Engineer: An arginine on a helix stands out at this site, near a strand at the start of the target, a GCN5-related N-acetyltransferase from Aquitalea.

The target sequence is MTIIIRPANYQDVPALTALTEEMGYPSDSQALSERLTMLLGSPDLHQLWVAEIEGEVAGWLHAFWRPLLESPAAVEIGGLAVGLRWRRRGAGRALVHVAERWARTKGATTVTLRAAIHRDEAPDFYQHQGYQLSPGQKTFRKQLGDTH

The starting nanobody is QVQLVESGGGLVQAGDSLRLSCAASGRTFSRYAMGWFRQALGKEREFVAVITPSGDRTYYTDSVKGRFTISRDNAKNTVYLQMNSLKPEDTAVYYCARHRLNIVIVDGGPGEYDYWGQGTQVTVSS

Predicted structure:
């Protein structure tokens, strides 16, 4: 069984929509296509790869360049999805490997991610690939309305 | 141990075509994806194309899409690169390489390949 890792393209929108919905993020295909357009339009800042198995898109990974004032720049994994029927076949590891390779080309010495607390299997997956759990952080959000 | 030998390079004019061949030794050729890379003088080796073990999928760097075609003949242990509409910017040493098993990284760096040919020079004059 051969896993193919390649850049995502616009023909992938149906598969990306299905995989993103399966991971718990209900997606409108139009909205996803618009977000994909933004990512593909900034390849120096964002990369999106897909994993293909047997001609099907089995997973995807989004990584982005994250410069910071107070610490060295890093690459962050913004999202990773592997279809339930394709799990435990190496697609996730292959996608992470490609993200780490891209990070090296950017001159980054670290690759980071934030896993949702309700994702029970994510810590083991990343720790088996040499990722270390860091201290927890709090997330604050504010909605910016159209009106003042 | 695998040996890869490229042939078919040469001097041509812009707009011309060339076909590169890469003969592989051994009995396991059909199990491996095969790639072409090129290296212009003073530059890093860059990905050109890759073909899956069965030949059913092919992938190209953007600058050669529509002009170059990778193919393979598993009965002859040979991979080909048909280069059409050649430009001076295509001038480089072209290398055949064997991808590591099980995972094919499209546009992957040289580290994804475990055996390399000696290279064949392609020179495109304006």
């Amino acid at each position: 069984m051969t896993i193919i890792i390649r850049p995502a393209n616009y023909q992938d929108v149906p598969a990306l929509t299905a995989l993103t919905e399966e991971m718990g993020y209900p997606s409108d295909s139009q909205a996803l296509s618009e977000r994909l357009t933004m990512l593909l339009g900034s390849p120096d800042l964002h990369q999106l790869w897909v994993a293909e198995i047997e001609g099907e898109v089995a997973g995807w990974l989004h990584a982005f360049w994250r410069p910071l004032l107070e610490s060295p720049a890093a690459v962050e994994i913004g999202g990773l999805a592997v279809g339930l029927r394709w799990r435990r076949r190496g697609a996730g590891r292959a996608l992470v490997h490609v993200a780490e390779r891209w990070a090296r080309t950017k001159g980054a010495t670290t690759v980071t991610l934030r896993a949702a607390i309700h994702r029970d299997e994510a810590p083991d997956f990343y720790q088996h690939q040499g990722y270390q759990l860091s201290p927890g952080q709090k997330t604050f959000r504010k909605q910016l309305g159209d009106t003042h | 141990q695998v040996q890869l030998v490229e042939s078919g390079g040469g001097l041509v004019q812009a707009g011309d075509s060339l076909r590169l061949s890469c003969a592989a030794s051994g009995r396991t050729f059909s199990r491996y994806a095969m790639g072409w890379f090129r290296q212009a003088l003073g530059k890093e080796r860059e990905f050109v194309a890759v073909i899956t073990p069965s030949g059913d999928r092919t992938y190209y760097t953007d600058s050669v899409k529509g002009r170059f075609t990778i193919s393979r003949d598993n009965a002859k242990n040979t991979v080909y690169l048909q280069m059409n509409s050649l430009k001076p910017e295509d001038t480089a040493v072209y290398y055949c390489a064997r991808h590591r098993l099980n995972i094919v990284i499209v546009d992957g760096g040289p580290g994804e390949y475990d055996y390399w040919g000696q290279g064949t020079q392609v020179t495109v004059s304006s």

Numbering runs sequentially along each chain. How do they meet?

Analyst: All structures and binding effects here are computed, not measured. The binder's CDR3 pairs with that strand, Asn102, Val104 and Val106 making backbone hydrogen bonds to target Ile3 and Ile5. Binder Ile103 and Ile105 reach the helix at Ala94 and Val98, and Glu112 hydrogen-bonds to its His97, a turn from that arginine, Arg101. From CDR2, Arg57 and Tyr59 engage target Glu52.

Engineer: Is P53R+V106I expected to keep, gain or lose binding?

Analyst: It is likely to lose binding. Binder Pro53 grazes target Thr2, while Val106 pairs with target Ile5 and lies against Arg6. Both replacements are larger and may crowd the strand, but the variant has no reliable pose to show it.

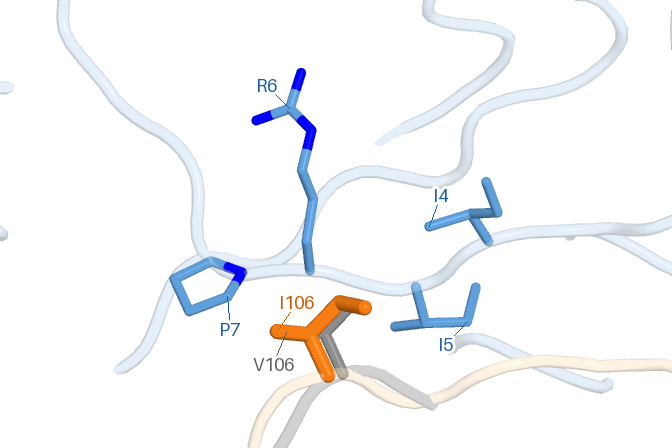
V106I near target Ile5 and Arg6, with the old side chain gray, the new one orange and target residues blue. Here and below, any dashes link polar atoms that lie close in one sampled model; the text goes by what most predictions agree on, which may be fewer bonds.

Engineer: Would swapping the baseline for N102I+V104M improve our hit?

Analyst: No, a large predicted setback. Binder Asn102 and Val104 both bond to target Ile3 through the backbone. Side-chain changes can preserve such bonds in principle, but this design cannot be placed reliably, and neither substitution can be singled out.

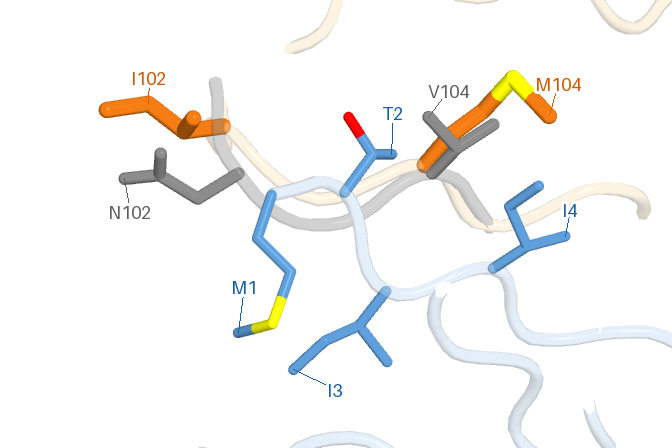
N102I and V104M beside target Met1 through Ile4.

Engineer: Does G109D+E112I do anything to binding?

Analyst: Yes, it weakens predicted binding. Binder Asp109 forms a salt bridge with target Arg101, which glycine only brushes. However, Ile112 trades the His97 hydrogen bond for packing on Arg101, and binder Ile105 loses target Ile5. Those losses may outweigh the new charge pair.

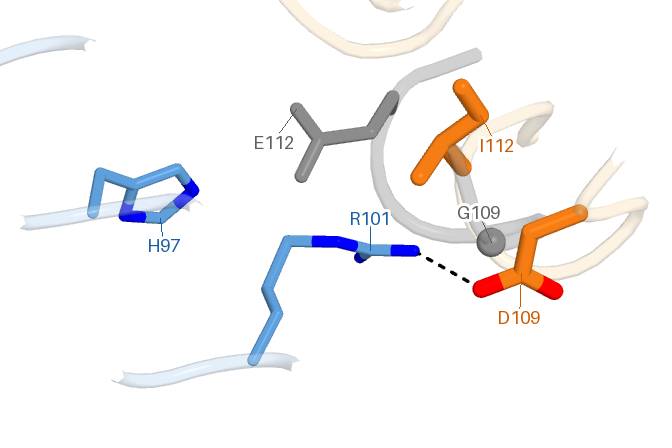
G109D and E112I with target His97 and Arg101.

Engineer: Does D107E+G108E make the association less stable?

Analyst: Yes, far less stable in the prediction. Both binder positions start at the fringe of target Arg101, so acids seem reasonable, yet no dependable pose emerges. The loop may need glycine's flexibility or aspartate's shorter reach.

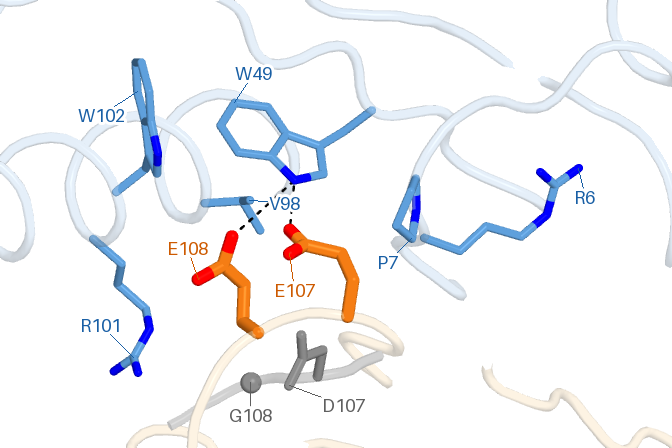
D107E and G108E near target Arg6, Arg101 and Trp102.

Engineer: Should P53S+V104Q keep, gain or lose binding?

Analyst: It is likely to lose a great deal. Binder Val104 rests on target Thr2 and Ile4. Glutamine brings a polar amide to that partly greasy surface, and serine removes proline's constraint on CDR2. Either could matter, but the placement is uncertain.

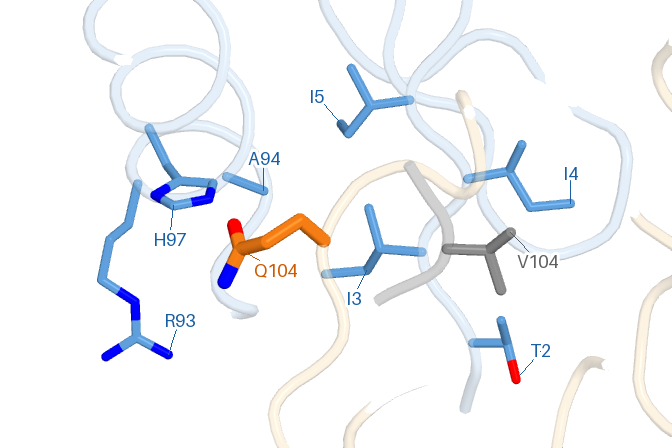
V104Q, laid onto the baseline pose, near target Thr2 through Ile5.

Engineer: Would N102Y+I103S improve on the baseline?

Analyst: No, the prediction is a severe setback. Binder Ile103 sits against target Ile3 and Ala94, a hydrophobic patch that serine would cover poorly. Tyrosine also adds bulk where Asn102 pairs with the strand. Without a credible pose, these remain inferences.

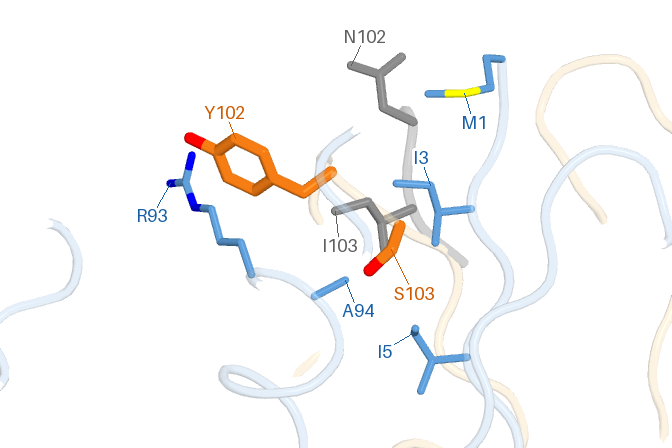
N102Y and I103S near target Met1, Ile3 and Ala94.

Engineer: Does Y59L+E112Y affect binding?

Analyst: Yes, it is predicted to weaken it greatly. Binder Tyr59 covers target Ile4 and hydrogen-bonds to Glu52, while binder Glu112 bonds to His97. Removing the ring and the acid may loosen both sides of the site, though the new arrangement is unresolved.

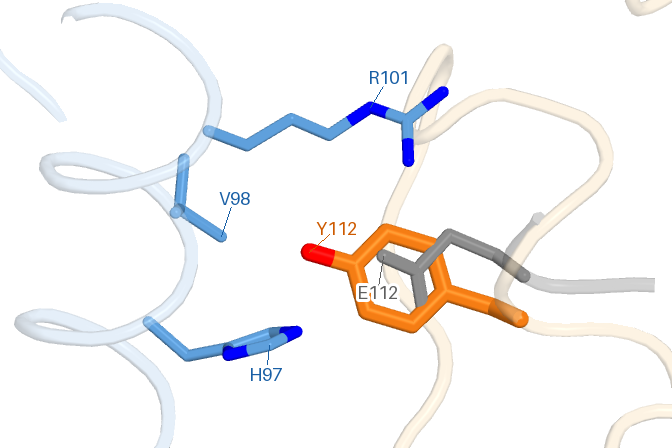
E112Y near target His97, Val98 and Arg101.

Engineer: Does V104M+G109Q destabilize the association?

Analyst: No, it is predicted to become far more stable, and this becomes the baseline. Binder Met104 keeps both backbone partners and the packing on target Ile4, though not Thr2. Gln109 now lies against target Arg101. Elsewhere, binder Asp107 gains a salt bridge to Arg101, Arg100 bonds to His97, and Ile103 reaches Ile5. The loop seems to settle better as a whole, so neither substitution gets sole credit. Methionine is evidently acceptable here, which casts suspicion on N102I earlier.

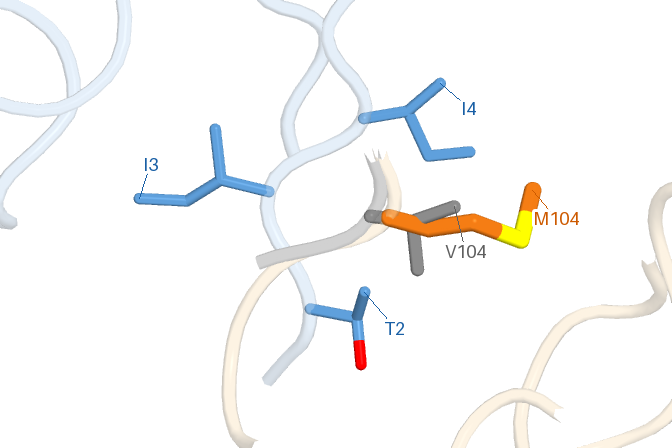
V104M with target Thr2, Ile3 and Ile4.

Engineer: Is P53N+R100N likely to keep, gain or lose binding?

Analyst: It is likely to lose heavily. Binder Asn53 replaces proline's packing on target Thr2 with a hydrogen bond, but Asn100 lacks arginine's bond to His97, and binder Ile103 slips off Ile5. The new bond apparently cannot compensate.

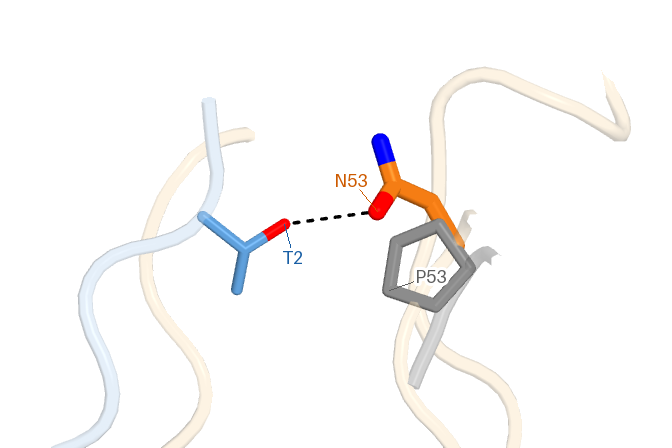
P53N beside target Thr2.

Engineer: Would switching to R100Q+I105T improve our hit?

Analyst: No, a major predicted setback. Binder Gln100 retains the His97 bond, but Thr105 only skims target Ile5 and Val98, where isoleucine packs, and binder Ile103 again loses Ile5. A smaller, polar side chain probably underfills the space between strand and helix, although losing Arg100 could also contribute.

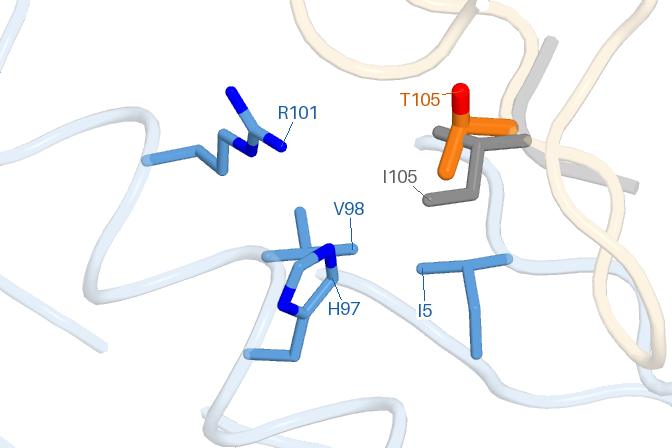
I105T near target Ile5, His97 and Val98.

Engineer: Does Y59Q+E112R change binding?

Analyst: Yes, predicted binding weakens sharply. In this baseline, binder Glu112 both bonds to target His97 and forms a salt bridge with Arg101, so arginine would put like charges together. Gln59 also removes the ring lying on target Ile4. No trustworthy pose confirms either explanation.

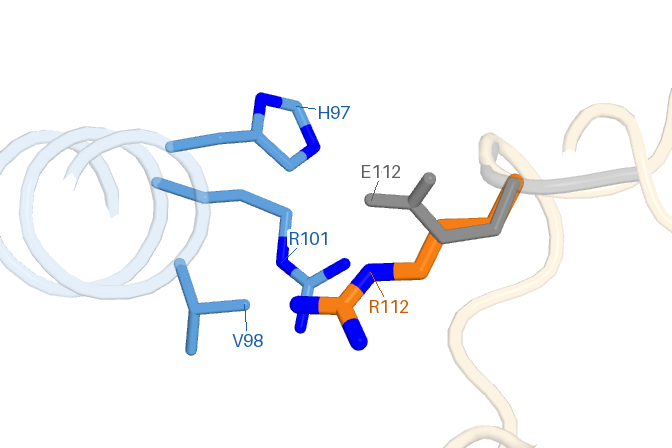
E112R, laid onto the baseline pose, near target His97 and Arg101.

Engineer: Does V106M+D107Y make the complex less stable?

Analyst: Yes, much less stable, as modelled. Tyrosine cannot reproduce binder Asp107's salt bridge with target Arg101, and methionine may fit against Arg6 less neatly than valine. Where the variant sits is unclear.

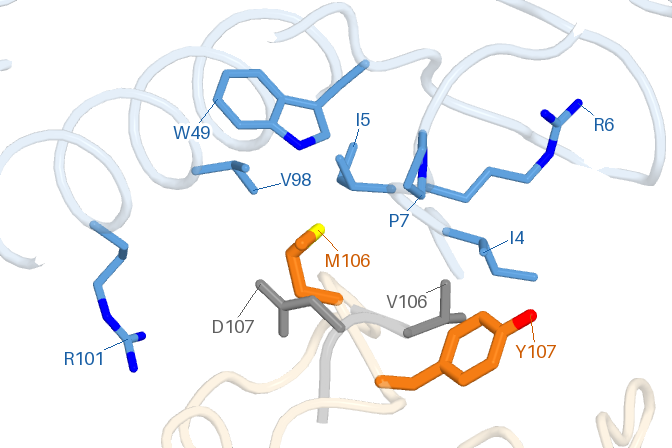
V106M and D107Y near target Ile5, Arg6 and Arg101.

Engineer: Do you expect I105Y+Q109D to keep, gain or lose binding?

Analyst: It is likely to gain binding, and it becomes the baseline. Binder Tyr105 keeps isoleucine's contacts with target Ile5 and Val98, adds Ala94 and His97, and hydrogen-bonds to the Ala94 backbone. Asp109 keeps glutamine's packing on Arg101 and adds a salt bridge. Both plausibly help, despite binder Arg100 losing its His97 bond. This also suggests that Asp109 is not the problem in G109D+E112I.

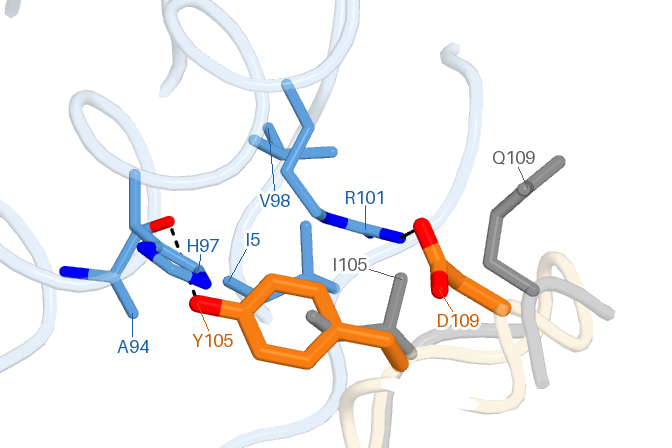
I105Y and Q109D with target Ile5, Ala94, His97, Val98 and Arg101.

Engineer: Would replacing the baseline with R100N+N102K be an improvement?

Analyst: No, a large setback is predicted. Binder Lys102 keeps the backbone bond to target Ile3, Asn100 gives up only a faint contact with His97, and binder Pro53 leaves Thr2. These small changes do not explain so large a drop.

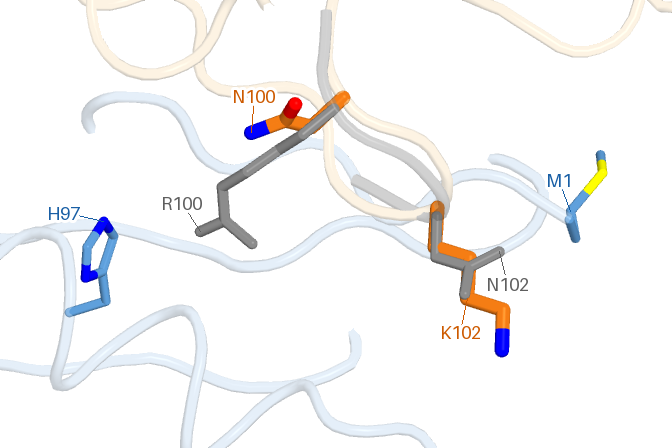
R100N and N102K near target Met1 and His97.

Engineer: Does T52E+Y59L have any effect on binding?

Analyst: Yes, it is expected to weaken it substantially. Binder Thr52 and Tyr59 both rest on target Ile4. Placing a charge against that hydrophobic residue while shrinking its aromatic cover seems unfavorable, though the model finds no convincing pose.

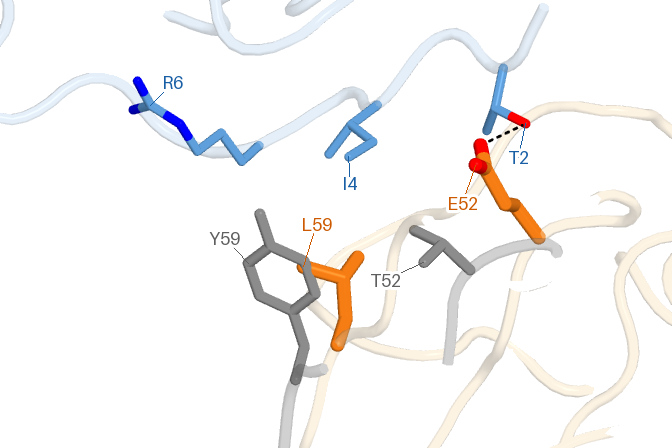
T52E and Y59L near target Thr2, Ile4 and Arg6.

Engineer: Does Y59F+I103V make the association less stable?

Analyst: No, predicted stability is about the same, so the baseline stays. Binder Phe59 covers target Ile4 as tyrosine does, suggesting that the hydroxyl is dispensable here. Val103 packs against target Ile3 and Ala94, which Ile103 touches only lightly in this baseline. Both substitutions preserve hydrophobic character.

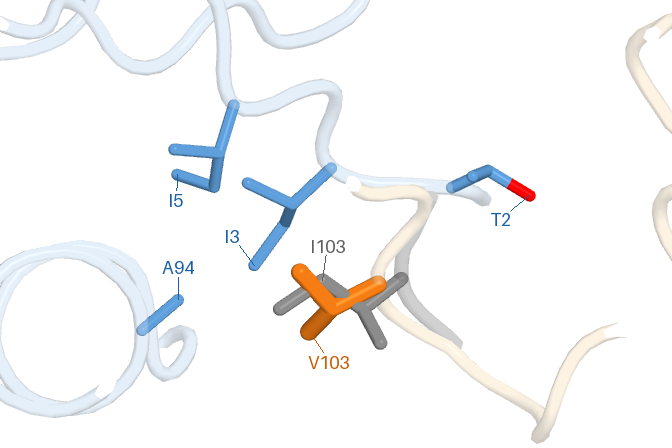
I103V with target Ile3, Ile5 and Ala94.

Engineer: Will I103S+Y105R keep, gain or lose binding?

Analyst: It is likely to lose much of it. Serine strips hydrophobic surface from binder position 103, and arginine replaces Tyr105's ring with a charge beside target Ile5 and Val98, near the positive Arg101. That chemistry looks mismatched, but the pose is too doubtful to say more.

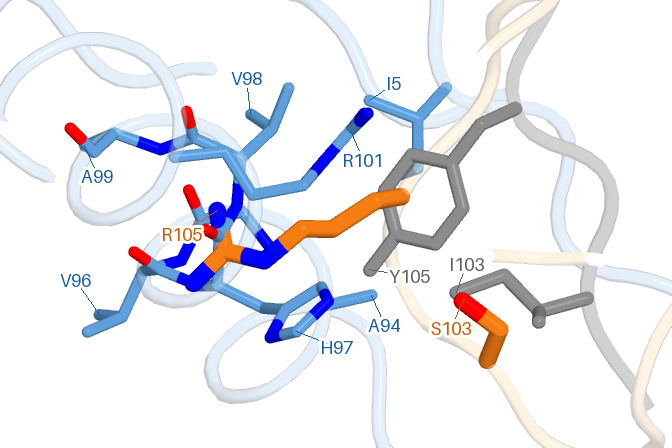
Y105R, laid onto the baseline pose, near target Ile5, Ala94, Val98 and Arg101.

Engineer: Would N102K+Y105I improve our hit?

Analyst: No, a predicted setback. Binder Lys102 again preserves the backbone bond to target Ile3. Ile105 keeps target Ile5 and Val98 but gives up tyrosine's packing on Ala94 and His97, along with its hydrogen bond. That supports the value of tyrosine, though lysine may share the cost.

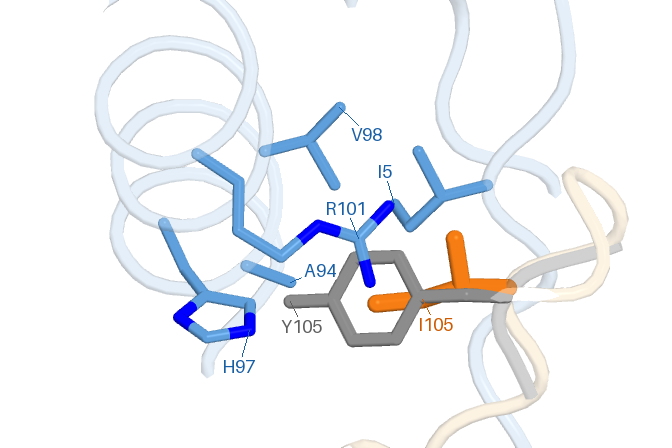
Y105I with target Ile5, Ala94, His97 and Val98.

Engineer: Which design comes out best overall?

Analyst: The one carrying V104M+I105Y+G109D relative to the start. Its predicted binding is far better, and its modelled interface is confident.

Its sequence is QVQLVESGGGLVQAGDSLRLSCAASGRTFSRYAMGWFRQALGKEREFVAVITPSGDRTYYTDSVKGRFTISRDNAKNTVYLQMNSLKPEDTAVYYCARHRLNIMYVDGDPGEYDYWGQGTQVTVSS

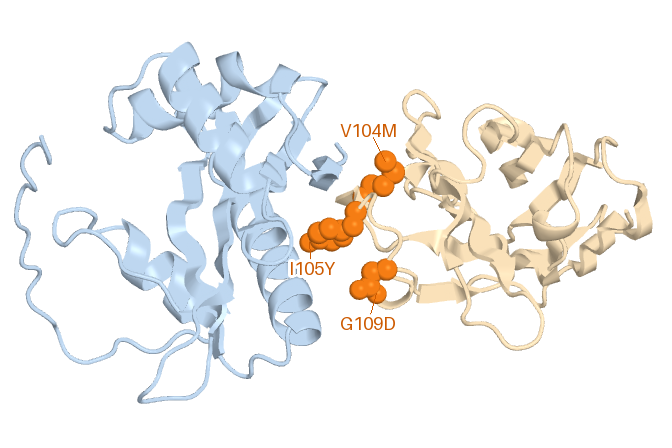
The whole final complex, with the target pale blue, the binder pale orange and side chains that differ from the start as orange spheres.

Engineer: What does this target want from a binder?

Analyst: The predictions favor a CDR3 whose backbone pairs with target Ile3 and Ile5 through binder positions 102, 104 and 106, here asparagine, methionine and valine. They favor a hydrophobic residue at 103 and tyrosine at 105, spanning strand and helix. Acids at binder 107, 109 and 112 surround target Arg101, with Glu112 also holding His97. In CDR2, Thr52 and an aromatic ring at 59 cover target Ile4, Pro53 meets Thr2, and Arg57 pairs with target Glu52.

They disfavor serine at 103, threonine or arginine at 105, losing the ring at 59 or the acid at 112, and replacing Arg100 or Asn102. Because every design changes two positions, these preferences are inferred from pairs of substitutions.